Scientist: This site on thioredoxin mixes exposed hydrophobic and aromatic side chains with acidic and basic ones. How does a nanobody cover the greasy parts while accommodating the charges beside them?

The target sequence is: MKFEQPDDIQLDGLAERLDGLEETWGNALEKNLIEMNLDPNLKHSVIFIDNLETRVFCCEECDHWRRVEIRVYNEIADRKMCEDCDENY

The starting nanobody is: QVKLEESGGGLVQAGGSLRLSCAASGRTSSIYLMGWFRQTPGKERELVAAILLEDGETHYADSVKGRFTISRDNAKSTVYLQMNSLKPEDTAVYYCAALDERDFRAYWGPGTQVTVSS

Computed backbone of the complex, before any changes:
């Protein structure tokens, strides 16, 4: 099965829509893919996830989507999180 | 957090078979998809086969349908690629990949060379 990949403009737009959402990873991604008229099965595309991950991530600590630019490693928790969550340590 | 390691690559004559293995280690309980990609010099990686770990649904590239089979070991975070009726066009570096829902990332193995001689 082949997935038509979003271009950089579509990836940037998707990242902007995701940034700040508090939803489960899969629900937030699938909902916003549908709203952008993109294939919701892209969540199963390793290439797509790899490309999106250069822009945003879902913080395991607060379950919010965040820009990768504020992603930090927390040594106490031994995991990556957003800067806002890191400040609570 | 997840490490992937491929094995089983090598040199084989056209018409032959190989079986690739990919073992995942580390925090593997939230991996929801594993698959195989391949790449030849000067080209992008292309999907070969993938399996959804929750329900076992499989997907294949058209070029390998009927010749390749992806499977998993239910007790281990290991997937296999059985490659039958190999052609010189199947020559590539084969990469294992995994999607992890907890840290929302794609993970890649270092790759294993498969060479099919005519």
């Amino acid at each position: 099965m082949k997935f038509e990949q979003p271009d950089d403009i579509q990836l940037d737009g998707l990242a902007e829509r995701l940034d700040g959402l508090e939803e489960t990873w899969g629900n937030a991604l699938e909902k916003n893919l549908i709203e952008m008229n993109l294939d919701p099965n892209l969540k199963h595309s390793v290439i797509f996830i790899d490309n999106l991950e250069t822009r945003v991530f879902c913080c395991e600590e607060c379950d919010h989507w965040r820009r990768v630019e504020i992603r930090v490693y927390n040594e106490i928790a031994d995991r990556k999180m957003c800067e806002d969550c890191d400040e609570n340590y | 957090q997840v490490k992937l390691e491929e094995s089983g690559g090598g040199l084989v004559q056209a018409g032959g078979s190989l079986r690739l293995s990919c073992a995942a280690s580390g925090r593997t309980s939230s991996i929801y998809l594993m698959g195989w990609f391949r790449q030849t010099p000067g080209k992008e990686r292309e999907l070969v086969a993938a399996i959804l770990l929750e329900d076992g649904e499989t997907h294949y590239a058209d070029s390998v349908k009927g010749r390749f089979t992806i499977s998993r070991d239910n007790a281990k975070s290991t997937v296999y690629l059985q490659m039958n009726s190999l052609k010189p066009e199947d020559t590539a570096v084969y990469y294992c990949a995994a999607l992890d829902e907890r840290d929302f990332r794609a993970y890649w193995g270092p790759g294993t060379q498969v060479t099919v001689s005519s």

Colleague: We can weigh that one change at a time against the baseline, the best design so far. Every structure and outcome here is computed, not measured. Numbering runs sequentially along each chain, with no antibody scheme.

At the start, the binder's Tyr32, Leu33, Leu52 and Leu99 gather around the target's His44, and its framework residues Phe37 and Trp108 cover the target's Val46 and Ile47. CDR3 reaches toward the target's Trp25, Cys58 and Glu60.

Scientist: What does R27N do in the first round?

Colleague: Predicted binding is greatly reduced. Arg27, in the binder's CDR1, forms a salt bridge with the target's Glu60. The shorter, neutral asparagine cannot supply that pairing, which may be the cost, but the variant has no reliable placement on the target to inspect.

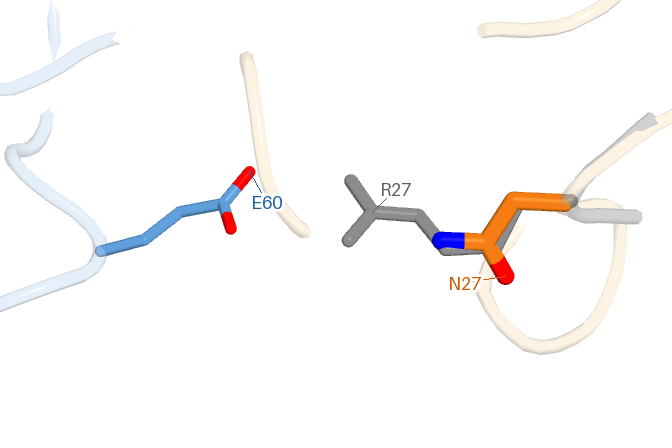
R27N laid onto the earlier design's pose near Glu60, with the old side chain gray, the new one orange and target residues blue. Throughout, dashed lines are the polar contacts of just the one model drawn; the description keeps to bonds found in a majority of the models.

Scientist: And R102I, in CDR3?

Colleague: It is predicted to bind much worse. The binder's Arg102 lies against the target's Glu60 and pairs with its charge. Isoleucine offers neither the reach nor the charge, a plausible reason why no dependable complex emerges.

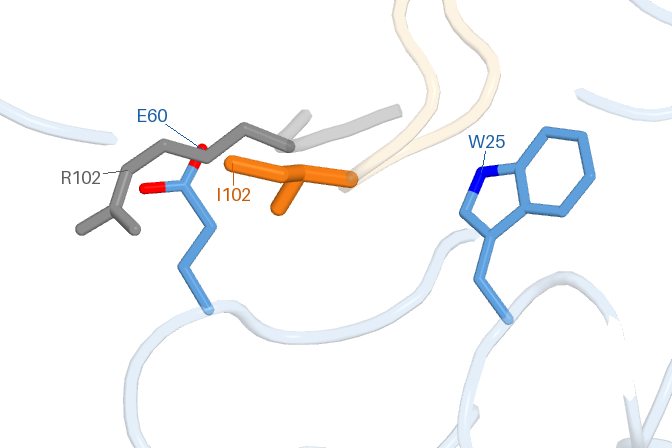
R102I superimposed on the earlier pose, with the target's Trp25 and Glu60.

Scientist: What about Y32T, in CDR1?

Colleague: Predicted affinity decreases sharply. The binder's Tyr32 rests on the target's Trp25 and His44 and hydrogen-bonds to the backbone of Lys43. Threonine keeps a hydroxyl but is probably too short to span those residues, and its docking is uncertain.

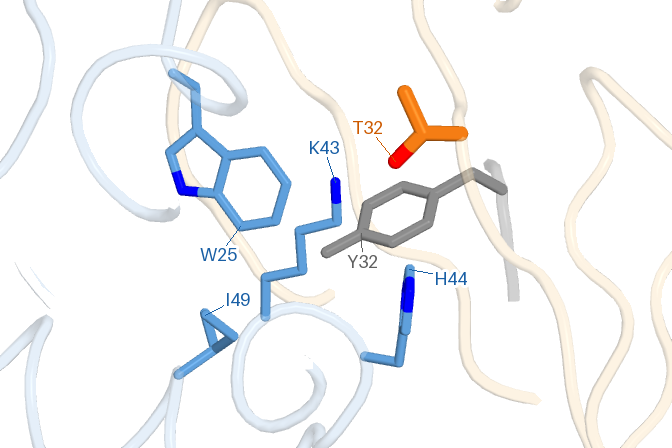
Y32T with the target's Trp25, Lys43, His44 and Ile49.

Scientist: How does A106M fare?

Colleague: It is expected to hurt badly. Ala106, in the binder's CDR3, sits against the target's Asp50. There may be no room for methionine, though without a trustworthy pose, crowding is only an inference.

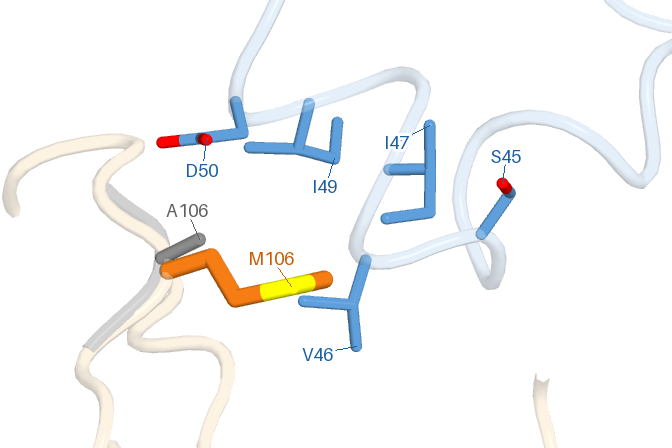
A106M overlaid on the earlier pose, beside the target's Val46, Ile47, Ile49 and Asp50.

Scientist: What happens with F104Y, also in CDR3?

Colleague: Predicted binding is much reduced. The binder's Phe104 contacts the target's Trp25 and Cys58, whereas the tyrosine variant finds no convincing position. The added hydroxyl may need space or a polar partner that this spot lacks. The starting design is still the baseline.

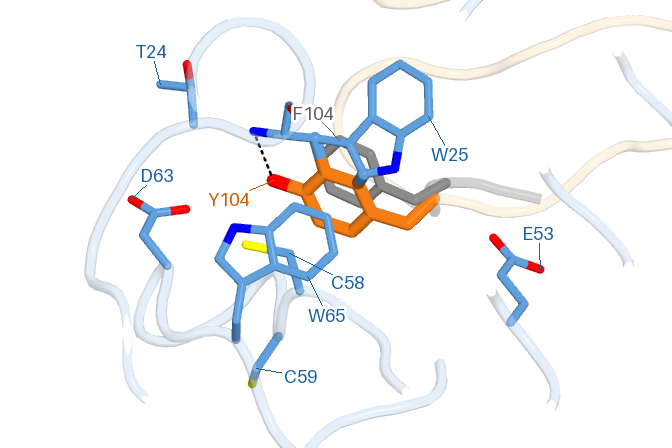
F104Y among target residues including Trp25, Cys58 and Trp65.

Scientist: And L52F, in CDR2?

Colleague: Predicted binding is improved. The binder's Leu52 touches the target's His44, while phenylalanine reaches both His44 and Met1. The binder's Tyr32 also gains a hydrogen bond to His44. A broader, flat side chain seems to cover this patch more fully, and Phe52 joins the baseline.

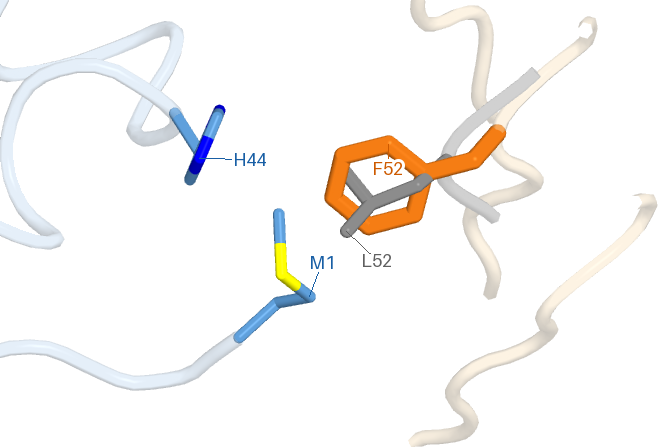
L52F with the target's Met1 and His44.

Scientist: What about the same substitution in CDR3, L99F?

Colleague: That variant is predicted to bind far worse. The binder's Leu99 nestles among the target's His44, Val46 and Ile49. A rigid ring may not fit where the branched chain does, although the modelled complex is too uncertain to show it. Leucine stays.

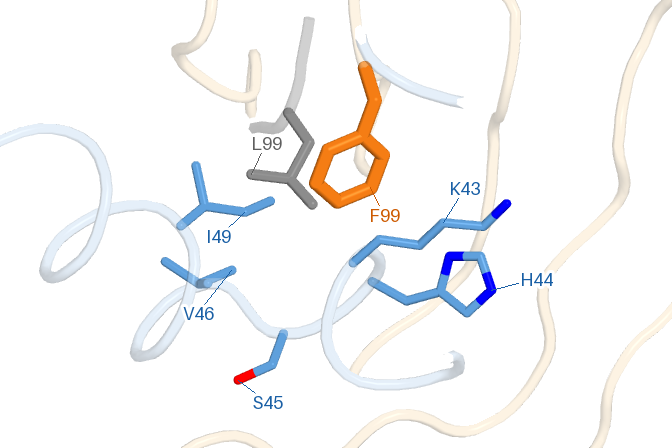
L99F with target residues including His44, Val46 and Ile49.

Scientist: What does D103N do?

Colleague: Predicted affinity increases. Asp103, in the binder's CDR3, presses a negative charge against the target's Glu60. Asparagine is similar in size but neutral, and lies on the target's Cys58 instead, so relief of repulsion is a likely explanation.

Other contacts shift too. The binder's Ser30, Glu101 and Arg102 now meet the target's Trp25, while its Leu99 leaves Val46 and its Phe104 leaves Trp65. The Arg27 salt bridge to Glu60 also goes, so that pairing is evidently dispensable here. Asn103 is carried forward.

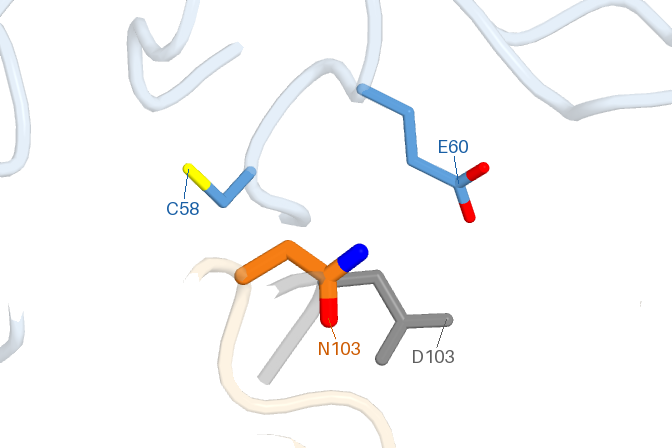
D103N with the target's Cys58 and Glu60.

Scientist: How about E101R, in the same loop?

Colleague: It is expected to hurt greatly. The binder's Glu101 leans on the target's Trp25. Arginine can often stack on tryptophan, yet this variant yields no credible docking. It reverses the charge right beside the binder's own Arg102, which might unsettle the loop.

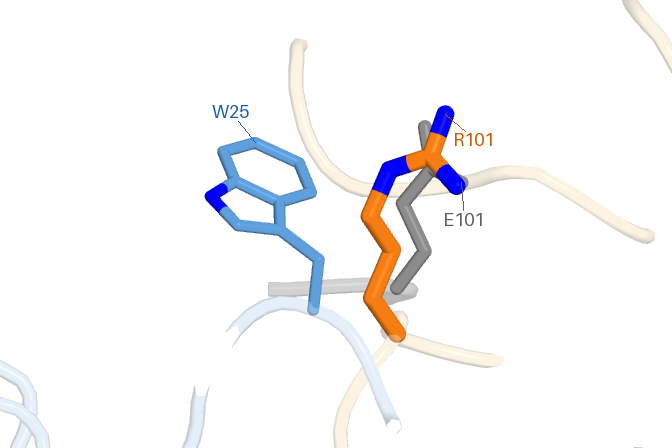
E101R placed on the earlier pose, next to the target's Trp25.

Scientist: And E101K?

Colleague: Predicted binding is again strongly reduced. Lysine replaces the glutamate on the target's Trp25 with a slimmer positive side chain, and the pose is unreliable. The trouble therefore seems not to be peculiar to arginine.

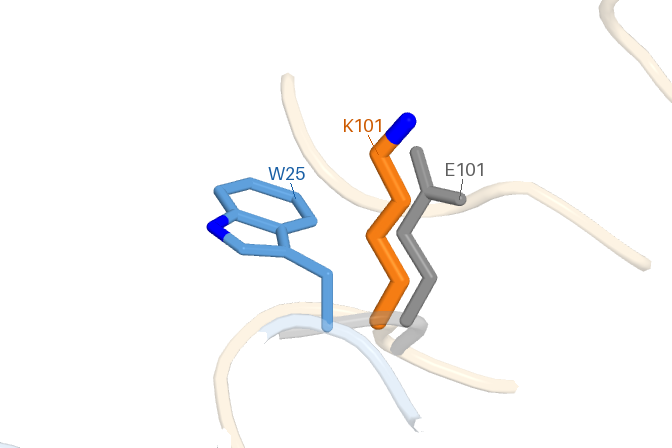
E101K superimposed on the earlier pose, with the target's Trp25.

Scientist: What about a neutral residue, with E101T?

Colleague: Predicted affinity falls steeply, and no clear binding mode emerges. Added positive charge cannot explain all these results, then. Something about glutamate itself seems to matter, perhaps its charge and length together, but its contact with the target's Trp25 does not settle why. The baseline keeps Glu101.

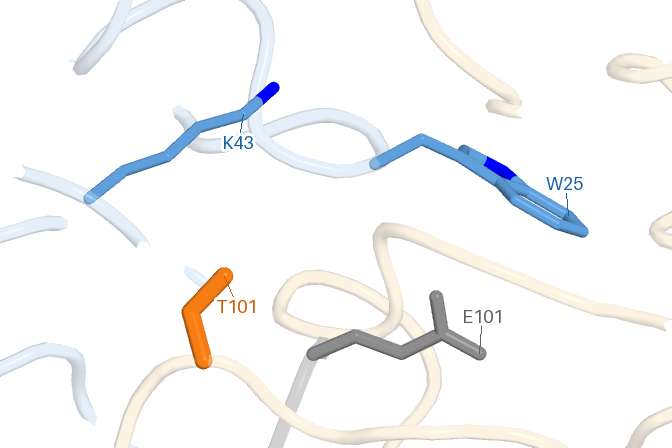
E101T with the target's Trp25 and Lys43.

Scientist: Back in CDR1, what does Y32H do?

Colleague: It is predicted to bind worse. In the baseline, the binder's Tyr32 lies on the target's His44 and hydrogen-bonds to both it and the Lys43 backbone. Histidine only grazes His44, and a regained contact between the binder's Phe104 and the target's Trp65 does not compensate. Together with threonine, this suggests the position needs tyrosine's full ring and the reach of its hydroxyl.

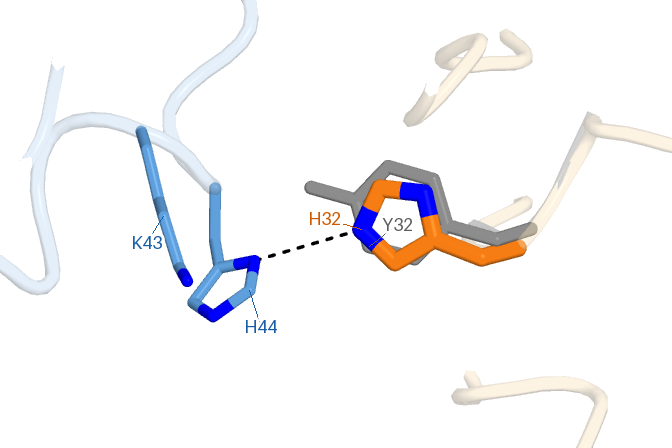
Y32H with the target's Lys43 and His44.

Scientist: And S30R, nearby?

Colleague: Predicted binding is greatly reduced. The binder's Ser30 sits against the target's Trp25, whereas arginine makes a salt bridge with Glu60, and the binder's Asn103 gains a hydrogen bond to Glu60 as well. Losing the close fit at Trp25 may matter, but the contacts do not explain so large a drop. Ser30 stays despite the new polar bonds.

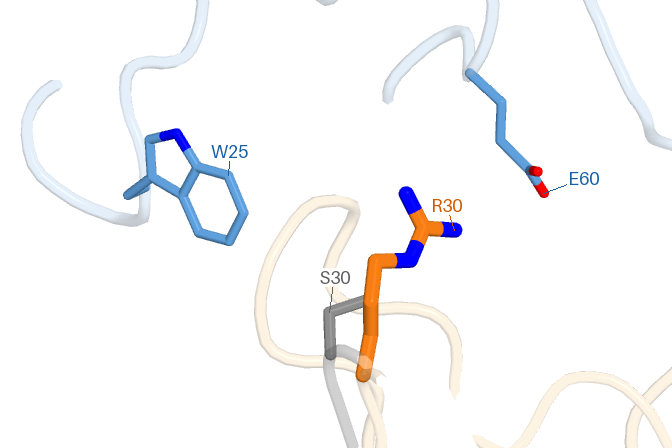
S30R with the target's Trp25 and Glu60.

Scientist: What comes of R105S, in CDR3?

Colleague: It is expected to help. The binder's Arg105 has a salt bridge with the target's Glu60, but also crowds the positively charged Lys80. Serine gives up the bridge and hydrogen-bonds to Lys80, while the binder's Leu99 regains the target's Val46. Replacing repulsion with a hydrogen bond appears to outweigh the lost pairing, and Ser105 enters the baseline.

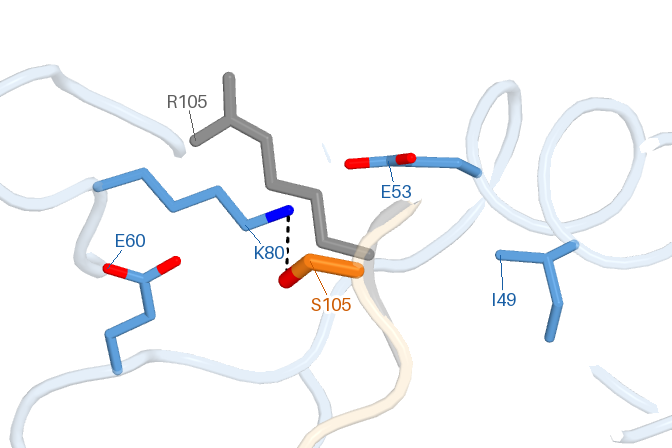
R105S with the target's Ile49, Glu53, Glu60 and Lys80.

Scientist: Returning to CDR2, how does F52N do?

Colleague: Predicted affinity decreases. The binder's Phe52 covers the target's Met1 and His44, while asparagine makes no lasting contact. The binder's Leu33 also loses His44, and its Tyr32 loses the bond to the Lys43 backbone. The ring seems to support the surrounding cluster.

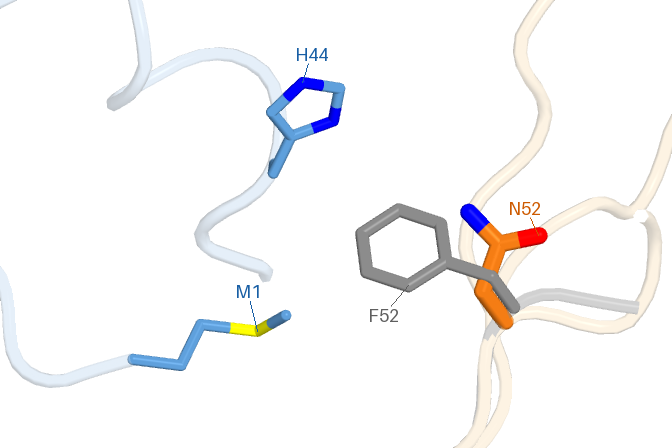
F52N with the target's Met1 and His44.

Scientist: And F52V?

Colleague: This too is predicted to bind worse. Valine is hydrophobic but keeps no consistent hold on the target, and the binder's Leu33 again comes off the target's His44. Across leucine, asparagine, valine and phenylalanine, reach and surface area appear to count beyond greasiness alone. Phe52 remains.

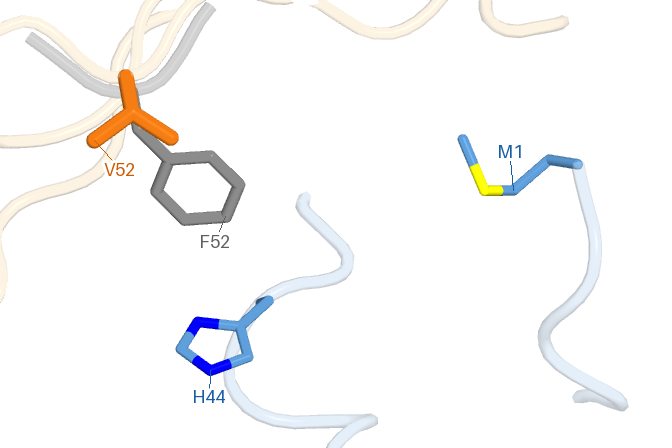
F52V with the target's Met1 and His44.

Scientist: What does N103F do in CDR3?

Colleague: Predicted binding is improved. The binder's Asn103 touches the target's Cys58, and phenylalanine keeps that contact while extending over Glu60. The ring presumably covers more surface without restoring aspartate's repulsion. Phe103 becomes part of the baseline.

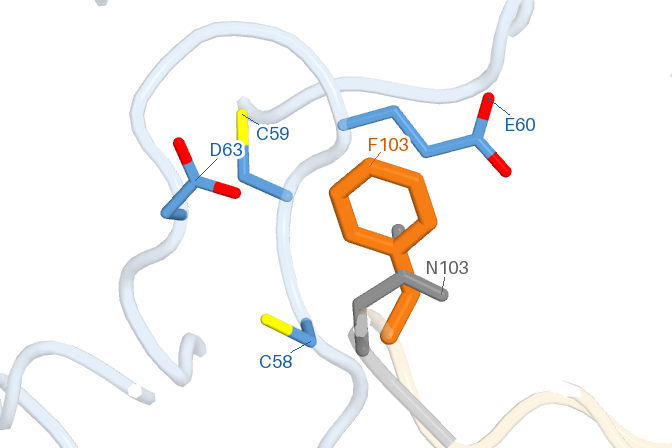
N103F with the target's Cys58, Cys59, Glu60 and Asp63.

Scientist: Which design is best overall?

Colleague: The one carrying L52F, D103N followed by N103F, and R105S. It is predicted to bind far better than the start, and its modelled interface is confident.

Its sequence is: QVKLEESGGGLVQAGGSLRLSCAASGRTSSIYLMGWFRQTPGKERELVAAIFLEDGETHYADSVKGRFTISRDNAKSTVYLQMNSLKPEDTAVYYCAALDERFFSAYWGPGTQVTVSS

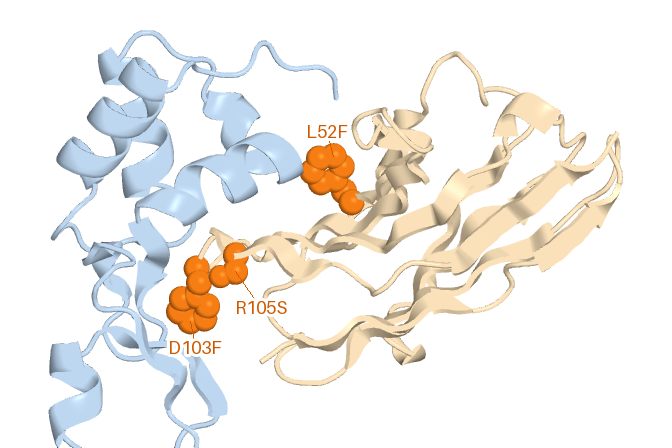
The whole final complex, with the target pale blue, the binder pale orange and side chains that differ from the start as orange spheres.

Scientist: So what does this target want from a binder?

Colleague: The predictions favor close hydrophobic and aromatic coverage. Around the target's His44, that means binder Tyr32 for packing and hydrogen bonds, a large ring at 52 that also reaches Met1, and leucine rather than phenylalanine at 99. Binder Phe37 and Trp108 cover the target's Val46, though neither was varied. Position 104 favors phenylalanine without a hydroxyl, finally lying among the target's Trp25, Leu29, Ile49 and Trp65.

At the charged edges, the predictions favor a neutral ring at binder position 103, over the target's Cys58 and Glu60, and a small hydrogen-bonding residue at 105, beside Lys80. They also favor keeping the binder's Ser30, Glu101 and Arg102 against Trp25, with Arg102 now pairing with the target's Asp63. Binder Arg27 resisted replacement early on, but ends up near the target's like-charged Arg79, so its role is unclear.

The things to avoid, on these predictions, are like charges facing the target's Glu60 or Lys80, smaller side chains at binder positions 32 and 52, added bulk at 30, 99 or 106, and trading away a close fit just to gain a salt bridge.